The target is a bacterial protein containing a stress-response A/B barrel domain. The site lies mainly on its helices, beside a loop and a strand. All structures and binding outcomes here are computed, and none is measured.

Target sequence: MYKHIVLWKLKDEAGGMNKAELAVEVKRRLDELPAIISEVSGYEVAINIGAYGASFFDVSLIASYPDEEAFKRYCVYPEHDAVVAYIQSVTVAEEIVDYIV

Starting design, an 86-residue minibinder: QIDYANLLGDELARQKVVELFKAAVDAGADAVERLASKKGLKGAAEELRRKVRIALIKESIPLADYLTVDELIEIKEHMRRRLGGF

Co-folded model of the target and the binder:
Amino acid sequence: MYKHIVLWKLKDEAGGMNKAELAVEVKRRLDELPAIISEVSGYEVAINIGAYGASFFDVSLIASYPDEEAFKRYCVYPEHDAVVAYIQSVTVAEEIVDYIV
Amino acid sequence: QIDYANLLGDELARQKVVELFKAAVDAGADAVERLASKKGLKGAAEELRRKVRIALIKESIPLADYLTVDELIEIKEHMRRRLGGF
Repeated sequence: MYKHIVLWKLKDEAGGMNKAELAVEVKRRLDELPAIISEVSGYEVAINIGAYGASFFDVSLIASYPDEEAFKRYCVYPEHDAVVAYIQSVTVAEEIVDYIV
Repeated sequence: QIDYANLLGDELARQKVVELFKAAVDAGADAVERLASKKGLKGAAEELRRKVRIALIKESIPLADYLTVDELIEIKEHMRRRLGGF
């Protein structure tokens, strides 16, 4: 099972939305993908609620795919790329961890 | 000029599109690297990298109608290798 974890730190504002509104919009767009792309076997998008101490990222994705080839096919769907282009336009930082379990 | 309506039946034309897209990726990545090599410009270079990545992702979207899955994966892996990201 191929696991894909992404953390995004969003801009303070973009397109008439503040950071909290951007996080909701990013989650909304990401949550549309599992219904279109059958390669996904597990999929969770969450908005940060932590506020104690350390620097926090604003949105997380934890996704699972049957194998690496399923992940590669997921990544070339045009619907996926449209969402990625949006997220990149409202993000200031991105961190990724991929692994096999 | 490549006629996208005819690409599915012409492997040589599809390979030309793949090569041209990878060259565009390389040109964008080289521009980022040149900017990043200048003192005090690493922040500006990361902003350029993000803009280049967005542009190339958007340019690749219509190619899904004309290229094979393996050709699209080749392009995506090249973009990731040169520009990073999702």

Substitutions are always in the binder, and each trial starts from, and is compared with, the best design so far.

## Trial 1

Problem. Are isoleucine 57 to threonine and isoleucine 73 to methionine likely to make the binder stickier? Ile57, in helix 2, rests against target Asp81; Ile73, in helix 3, against target Lys72 and Val76.

Solution. No, it is predicted to be far less sticky, and both are dropped. No reliable bound arrangement emerges, so contacts cannot explain the loss.

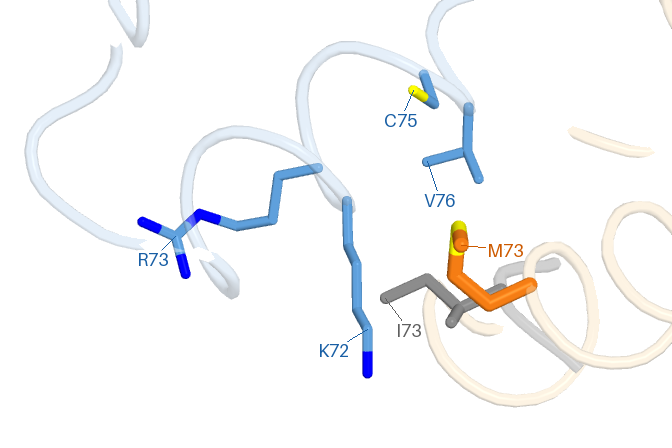
Isoleucine 73 to methionine, old side chain gray and new orange, with target Lys72, Arg73, Cys75 and Val76 in blue. Here and below, any dashes link polar atoms that lie close in one sampled model; only those that persist from model to model count as bonds in the text.

## Trial 2

Problem. Do lysine 58 to aspartate, glutamate 77 to leucine and phenylalanine 86 to isoleucine strengthen or weaken the complex? Lys58 touches target Ala85, and Glu77 forms a salt bridge with target Lys72. The terminal Phe86 nestles among target His4, Val6, Trp8, Leu61, His80 and Val84.

Solution. They weaken the predicted complex and are discarded. Asp58 and Leu77 only graze their partners, while Ile86 reaches target Ile96 but loses Trp8, Leu61 and His80. The missing charge pair and reduced packing may both contribute.

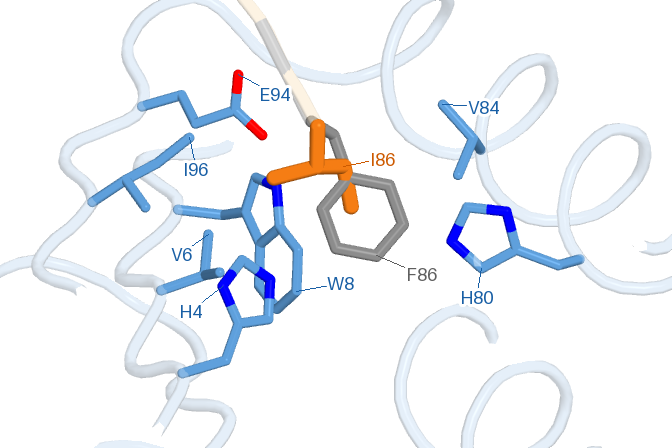
Phenylalanine 86 to isoleucine, with target residues including His4, Val6, Trp8 and Val84.

## Trial 3

Problem. Which label, gain, loss or neutral, fits isoleucine 57 to leucine, leucine 72 to proline and arginine 80 to glutamate? Ile57 meets target Asp81, Leu72 meets target Val76, and Arg80 lies against target Phe71 and Cys75.

Solution. A large predicted loss, so none is kept. The binder has no dependable placement. Proline may disrupt helix 3, though its effect is not isolated.

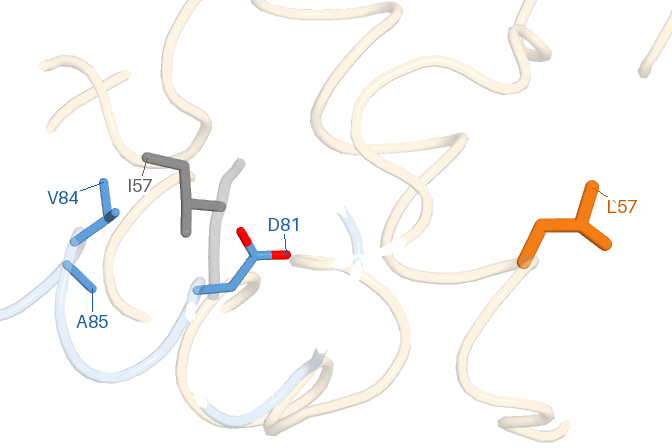
Isoleucine 57 to leucine, overlaid on the earlier design's pose, with target Asp81, Val84 and Ala85.

## Trial 4

Problem. Should arginine 50 to leucine and leucine 72 to phenylalanine go into affinity maturation? Arg50, in helix 2, touches target Gln88 and hydrogen-bonds to the backbone of target Thr91 and Val92. Leu72 touches target Val76.

Solution. No; they severely undermine predicted binding. How the variant docks is uncertain. Leucine's side chain cannot supply arginine's hydrogen bonds, which is one possible cause.

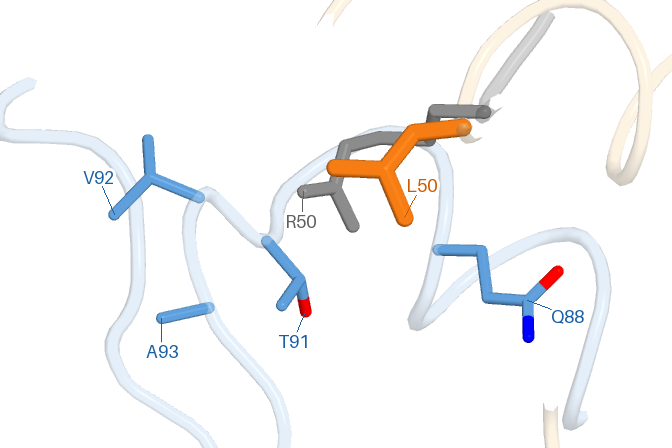
Arginine 50 to leucine, with target Gln88, Thr91, Val92 and Ala93.

## Trial 5

Problem. Gain, loss or no change from serine 60 to methionine and tyrosine 66 to phenylalanine? Both sit in helix 2, where Ser60 grazes target Asp81 and Tyr66 has no lasting target contact.

Solution. A predicted gain, and both are carried forward. Neither adds a contact. Binder Lys76 trades packing on target Cys75 for a hydrogen bond to its backbone, while binder Arg53 and Arg80 lose some packing. Methionine suits helices better than serine and may steady this one, but the contacts offer no clear explanation.

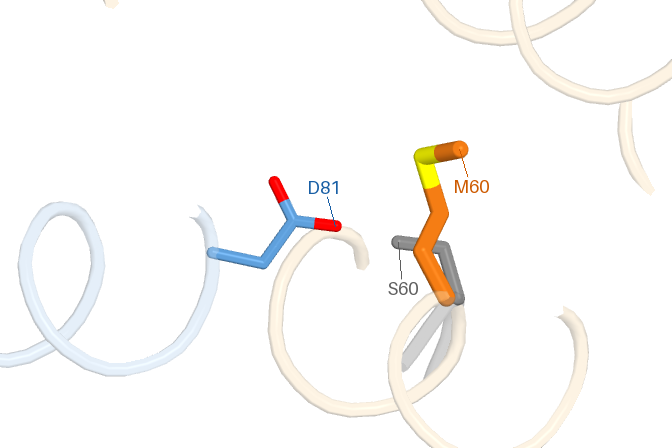
Serine 60 to methionine, with target Asp81.

## Trial 6

Problem. Is the binder likely to be stickier with arginine 50 to histidine, isoleucine 61 to tryptophan and phenylalanine 86 to tyrosine? Arg50 engages target Thr91 and Val92, Ile61 rests on target Asp81 and Ala82, and Phe86 makes a backbone hydrogen bond with target Glu94.

Solution. No, predicted binding is much weaker, and all are rejected. No trustworthy complex emerges. Tryptophan may be too bulky at position 61, but any of the three could be responsible.

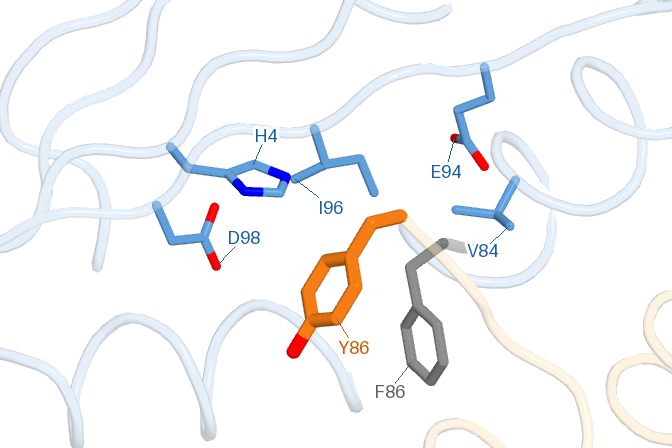
Phenylalanine 86 to tyrosine, overlaid on the earlier design's pose, with target His4, Val84, Glu94, Ile96 and Asp98.

## Trial 7

Problem. Do arginine 50 to alanine and isoleucine 57 to valine strengthen or weaken the complex? Arg50 hydrogen-bonds to the backbone of target Thr91 and touches Val92; Ile57 lies against target Asp81 and Ala85.

Solution. They greatly weaken the modelled complex and are dropped. Ala50 loses hold of the target, whereas Val57 retains both partners and adds target Val84. That suggests, without proving, that removing arginine is the costlier substitution.

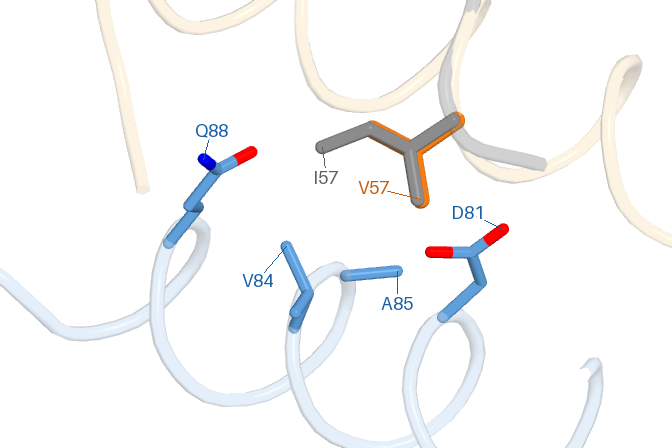
Isoleucine 57 to valine, with target Asp81, Val84, Ala85 and Gln88.

## Trial 8

Problem. Should arginine 53 to tyrosine with isoleucine 57 to lysine be labelled gain, loss or neutral? Arg53 hydrogen-bonds to target Gln88, and Ile57 covers target Asp81 and Ala85.

Solution. A large loss in computed binding; neither stays. Tyr53 leans on target Val84 and Gln88 without the hydrogen bond, and Lys57 forms a salt bridge with target Asp81. Binder Arg50 shifts its hydrogen bond from target Thr91 to Gln88. The new bridge may not repay the cost of stripping water from lysine.

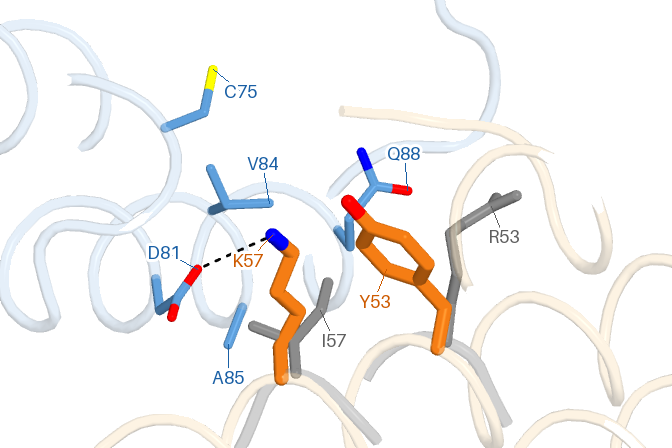
Isoleucine 57 to lysine and arginine 53 to tyrosine, with target residues including Asp81, Val84 and Gln88.

## Trial 9

Problem. Do arginine 50 to glutamate, lysine 58 to aspartate and isoleucine 73 to tryptophan belong in affinity maturation? On the target, Arg50 holds Thr91 and Val92, Lys58 touches Ala85, and Ile73 meets Lys72 and Val76.

Solution. No; expected binding falls sharply. Glu50 pairs with target Lys11 instead, Asp58 scarcely reaches Ala85, and Trp73 lies against target Phe71, Lys72 and Cys75. Binder Glu77 loses its salt bridge. The new contacts apparently cannot replace the old.

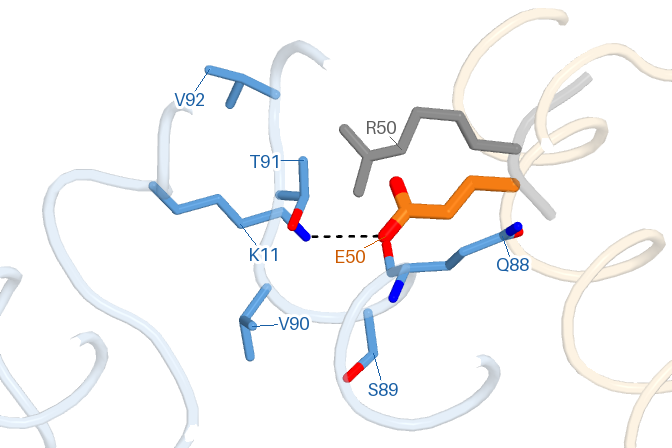
Arginine 50 to glutamate, with target residues including Lys11, Thr91 and Val92.

## Trial 10

Problem. Gain, loss or no change from leucine 56 to methionine, glutamate 71 to aspartate and methionine 79 to leucine? Leu56 is in helix 2 and the others in helix 3; none consistently touches the target.

Solution. A predicted gain, making this the best design so far. The new residues also lack steady target contacts, and binder Lys76 loses its hydrogen bond to target Cys75. Contacts do not explain the gain; better packing within the binder is one possibility.

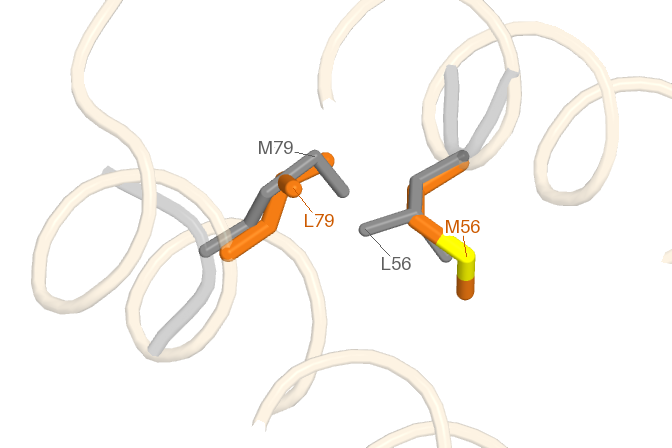
Leucine 56 to methionine and methionine 79 to leucine, with no target residue near enough to draw.

## Trial 11

Problem. Are methionine 56 to leucine, methionine 60 to serine and leucine 79 to phenylalanine likely to make the binder stickier? Met60 brushes target Val76 and Asp81, while the others have no regular target partner.

Solution. No, it is predicted to be less sticky, so the previous residues stay. Ser60 gains a hydrogen bond to target Asp81, Leu56 and Phe79 remain off the interface, and binder Ile73 loses its packing against target Val76. Undoing parts of two earlier gains may matter, as may phenylalanine's bulk.

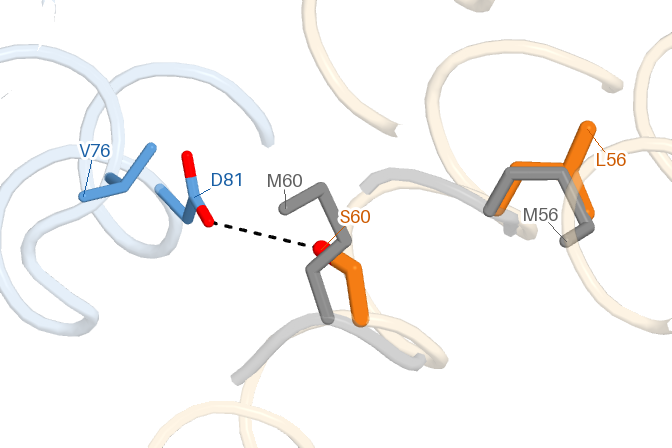
Methionine 60 to serine and methionine 56 to leucine, with target Val76 and Asp81.

## Trial 12

Problem. Do tyrosine 4 to glutamate, leucine 72 to arginine and glycine 85 to serine strengthen or weaken the complex? Tyr4, in helix 1, has no stable target contact. Leu72 rests on target Val76, and Gly85, in the terminal loop, skims target Glu94.

Solution. They strengthen the predicted complex, and all are kept. Arg72 preserves the packing on Val76 and hydrogen-bonds to its backbone, while binder Lys76 regains its bond to target Cys75. Glu4 stays off the interface, and Ser85 only grazes it. Arginine's long, polar-tipped side chain plausibly helps, though it is not tested alone.

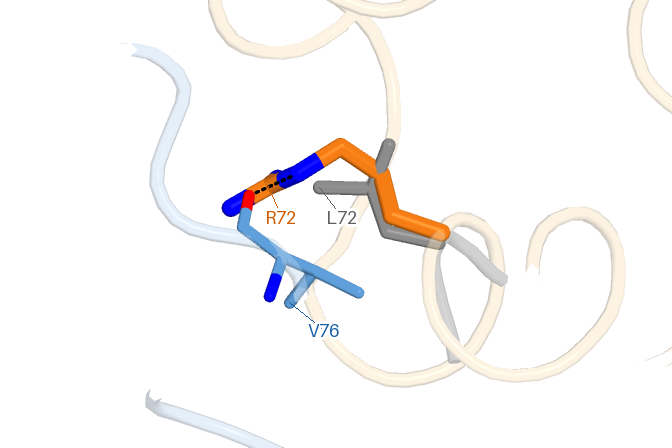
Leucine 72 to arginine, with target Val76.

## Trial 13

Problem. Is the variant with lysine 58 to leucine, lysine 76 to arginine and glutamate 77 to aspartate a gain, a loss or neutral? Lys58 touches target Ala85, Lys76 engages target Cys75, Val76 and Asp81, and Glu77 pairs with target Lys72.

Solution. A loss in modelled binding, and it is set aside. Leu58 and Arg76 preserve their predecessors' contacts, but Asp77 loses the salt bridge, and binder Arg80 slips off target Cys75. Aspartate's shorter reach is a plausible cause.

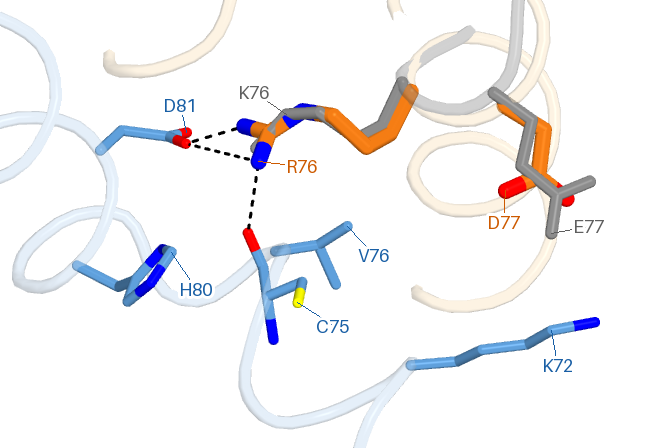
Lysine 76 to arginine and glutamate 77 to aspartate, with target residues including Lys72, Cys75 and Asp81.

## Trial 14

Problem. Should isoleucine 61 to valine, alanine 64 to phenylalanine and isoleucine 73 to glutamate enter affinity maturation? On the target, Ile61 meets Asp81 and Ala82, Ala64 meets Pro78, and Ile73 meets Lys72 and Val76.

Solution. No; predicted binding suffers heavily, and the binder finds no convincing position. Crowding at target Pro78 or a charge beside the nonpolar Val76 could contribute.

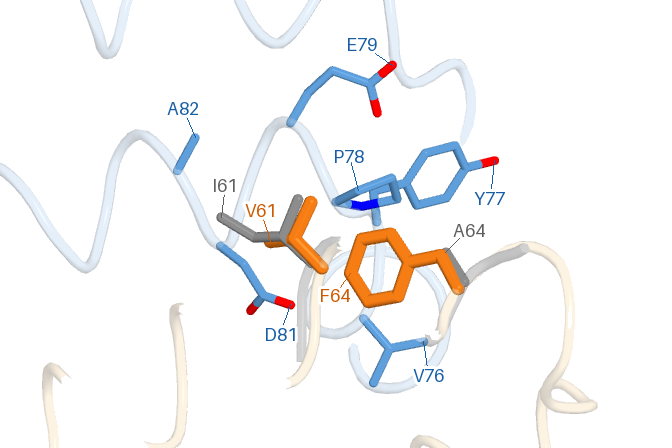
Isoleucine 61 to valine and alanine 64 to phenylalanine, overlaid on the earlier design's pose, with target residues including Pro78, Asp81 and Ala82.

## Trial 15

Problem. Gain, loss or no change from alanine 64 to aspartate, lysine 76 to histidine and arginine 80 to methionine? Ala64 touches target Pro78, and Arg80 touches target Cys75. Lys76 bonds to the Cys75 backbone, rests on target Val76 and forms a salt bridge with target Asp81.

Solution. A predicted loss, so none is retained. Asp64 still meets Pro78, but Met80 loses contact. His76 keeps Val76, gives up the backbone bond and offers Asp81 only a hydrogen bond. Shorter and mostly uncharged, histidine probably replaces lysine poorly here.

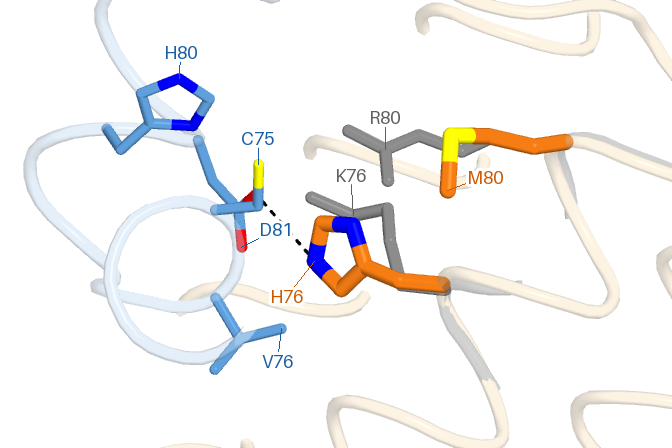
Lysine 76 to histidine and arginine 80 to methionine, with target Cys75, Val76, His80 and Asp81.

## Trial 16

Problem. Are isoleucine 73 to leucine and lysine 76 to leucine likely to give a stickier binder? Ile73 touches target Lys72 and Val76, while Lys76 links target Cys75, Val76 and Asp81.

Solution. No, it is expected to be far less sticky, and both are discarded. No reliable docking results. Leucine can provide neither lysine's salt bridge nor its hydrogen bond, a likely contributor.

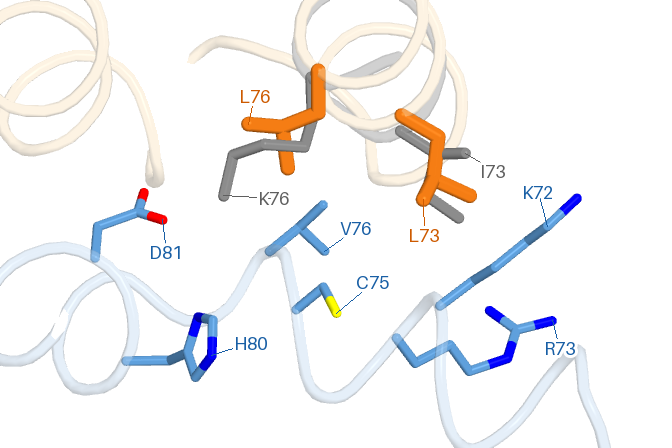
Lysine 76 to leucine and isoleucine 73 to leucine, with target residues including Lys72, Cys75, Val76 and Asp81.

## The resulting design

The overall best comes from trial 12 and is predicted to bind far better than the start. It carries Glu4, Met56, Met60, Phe66, Asp71, Arg72, Leu79 and Ser85.

Final sequence: QIDEANLLGDELARQKVVELFKAAVDAGADAVERLASKKGLKGAAEELRRKVRIAMIKEMIPLADFLTVDDRIEIKEHLRRRLGSF

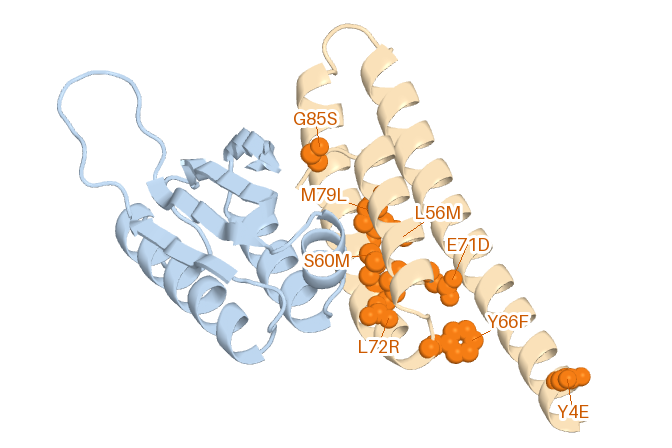
The final complex, with the target pale blue, the binder pale orange and side chains that differ from the start as orange spheres.

Because substitutions come in groups, preferences at single positions are inferences. Along binder helix 2, the predictions favor nonpolar Ile54, Ile57 and Ile61 against the target helix running through Asp81 to Ser89, with small Ala64 at target Pro78. Beside them, Arg53 donates a hydrogen bond to target Gln88, and the long Lys58 reaches target Ala85.

Along binder helix 3, they favor Arg72 reaching the backbone of target Val76, Ile73 against target Lys72 and Val76, and Arg80 against target Cys75. They also favor complementary charges with enough reach: binder Lys76 for target Asp81, and binder Glu77 for target Lys72. The terminal Phe86 supplies nonpolar contact with target Val84.

The predictions disfavor breaking those salt bridges, putting polar residues at binder position 57, adding bulk at 61 or 64, and placing proline in helix 3. They also favor keeping binder Arg50: although it is not among the final steady contacts, every variant replacing it fares far worse. Overall, they reward preserving the central contacts while adjusting residues at the edge of the interface or away from it.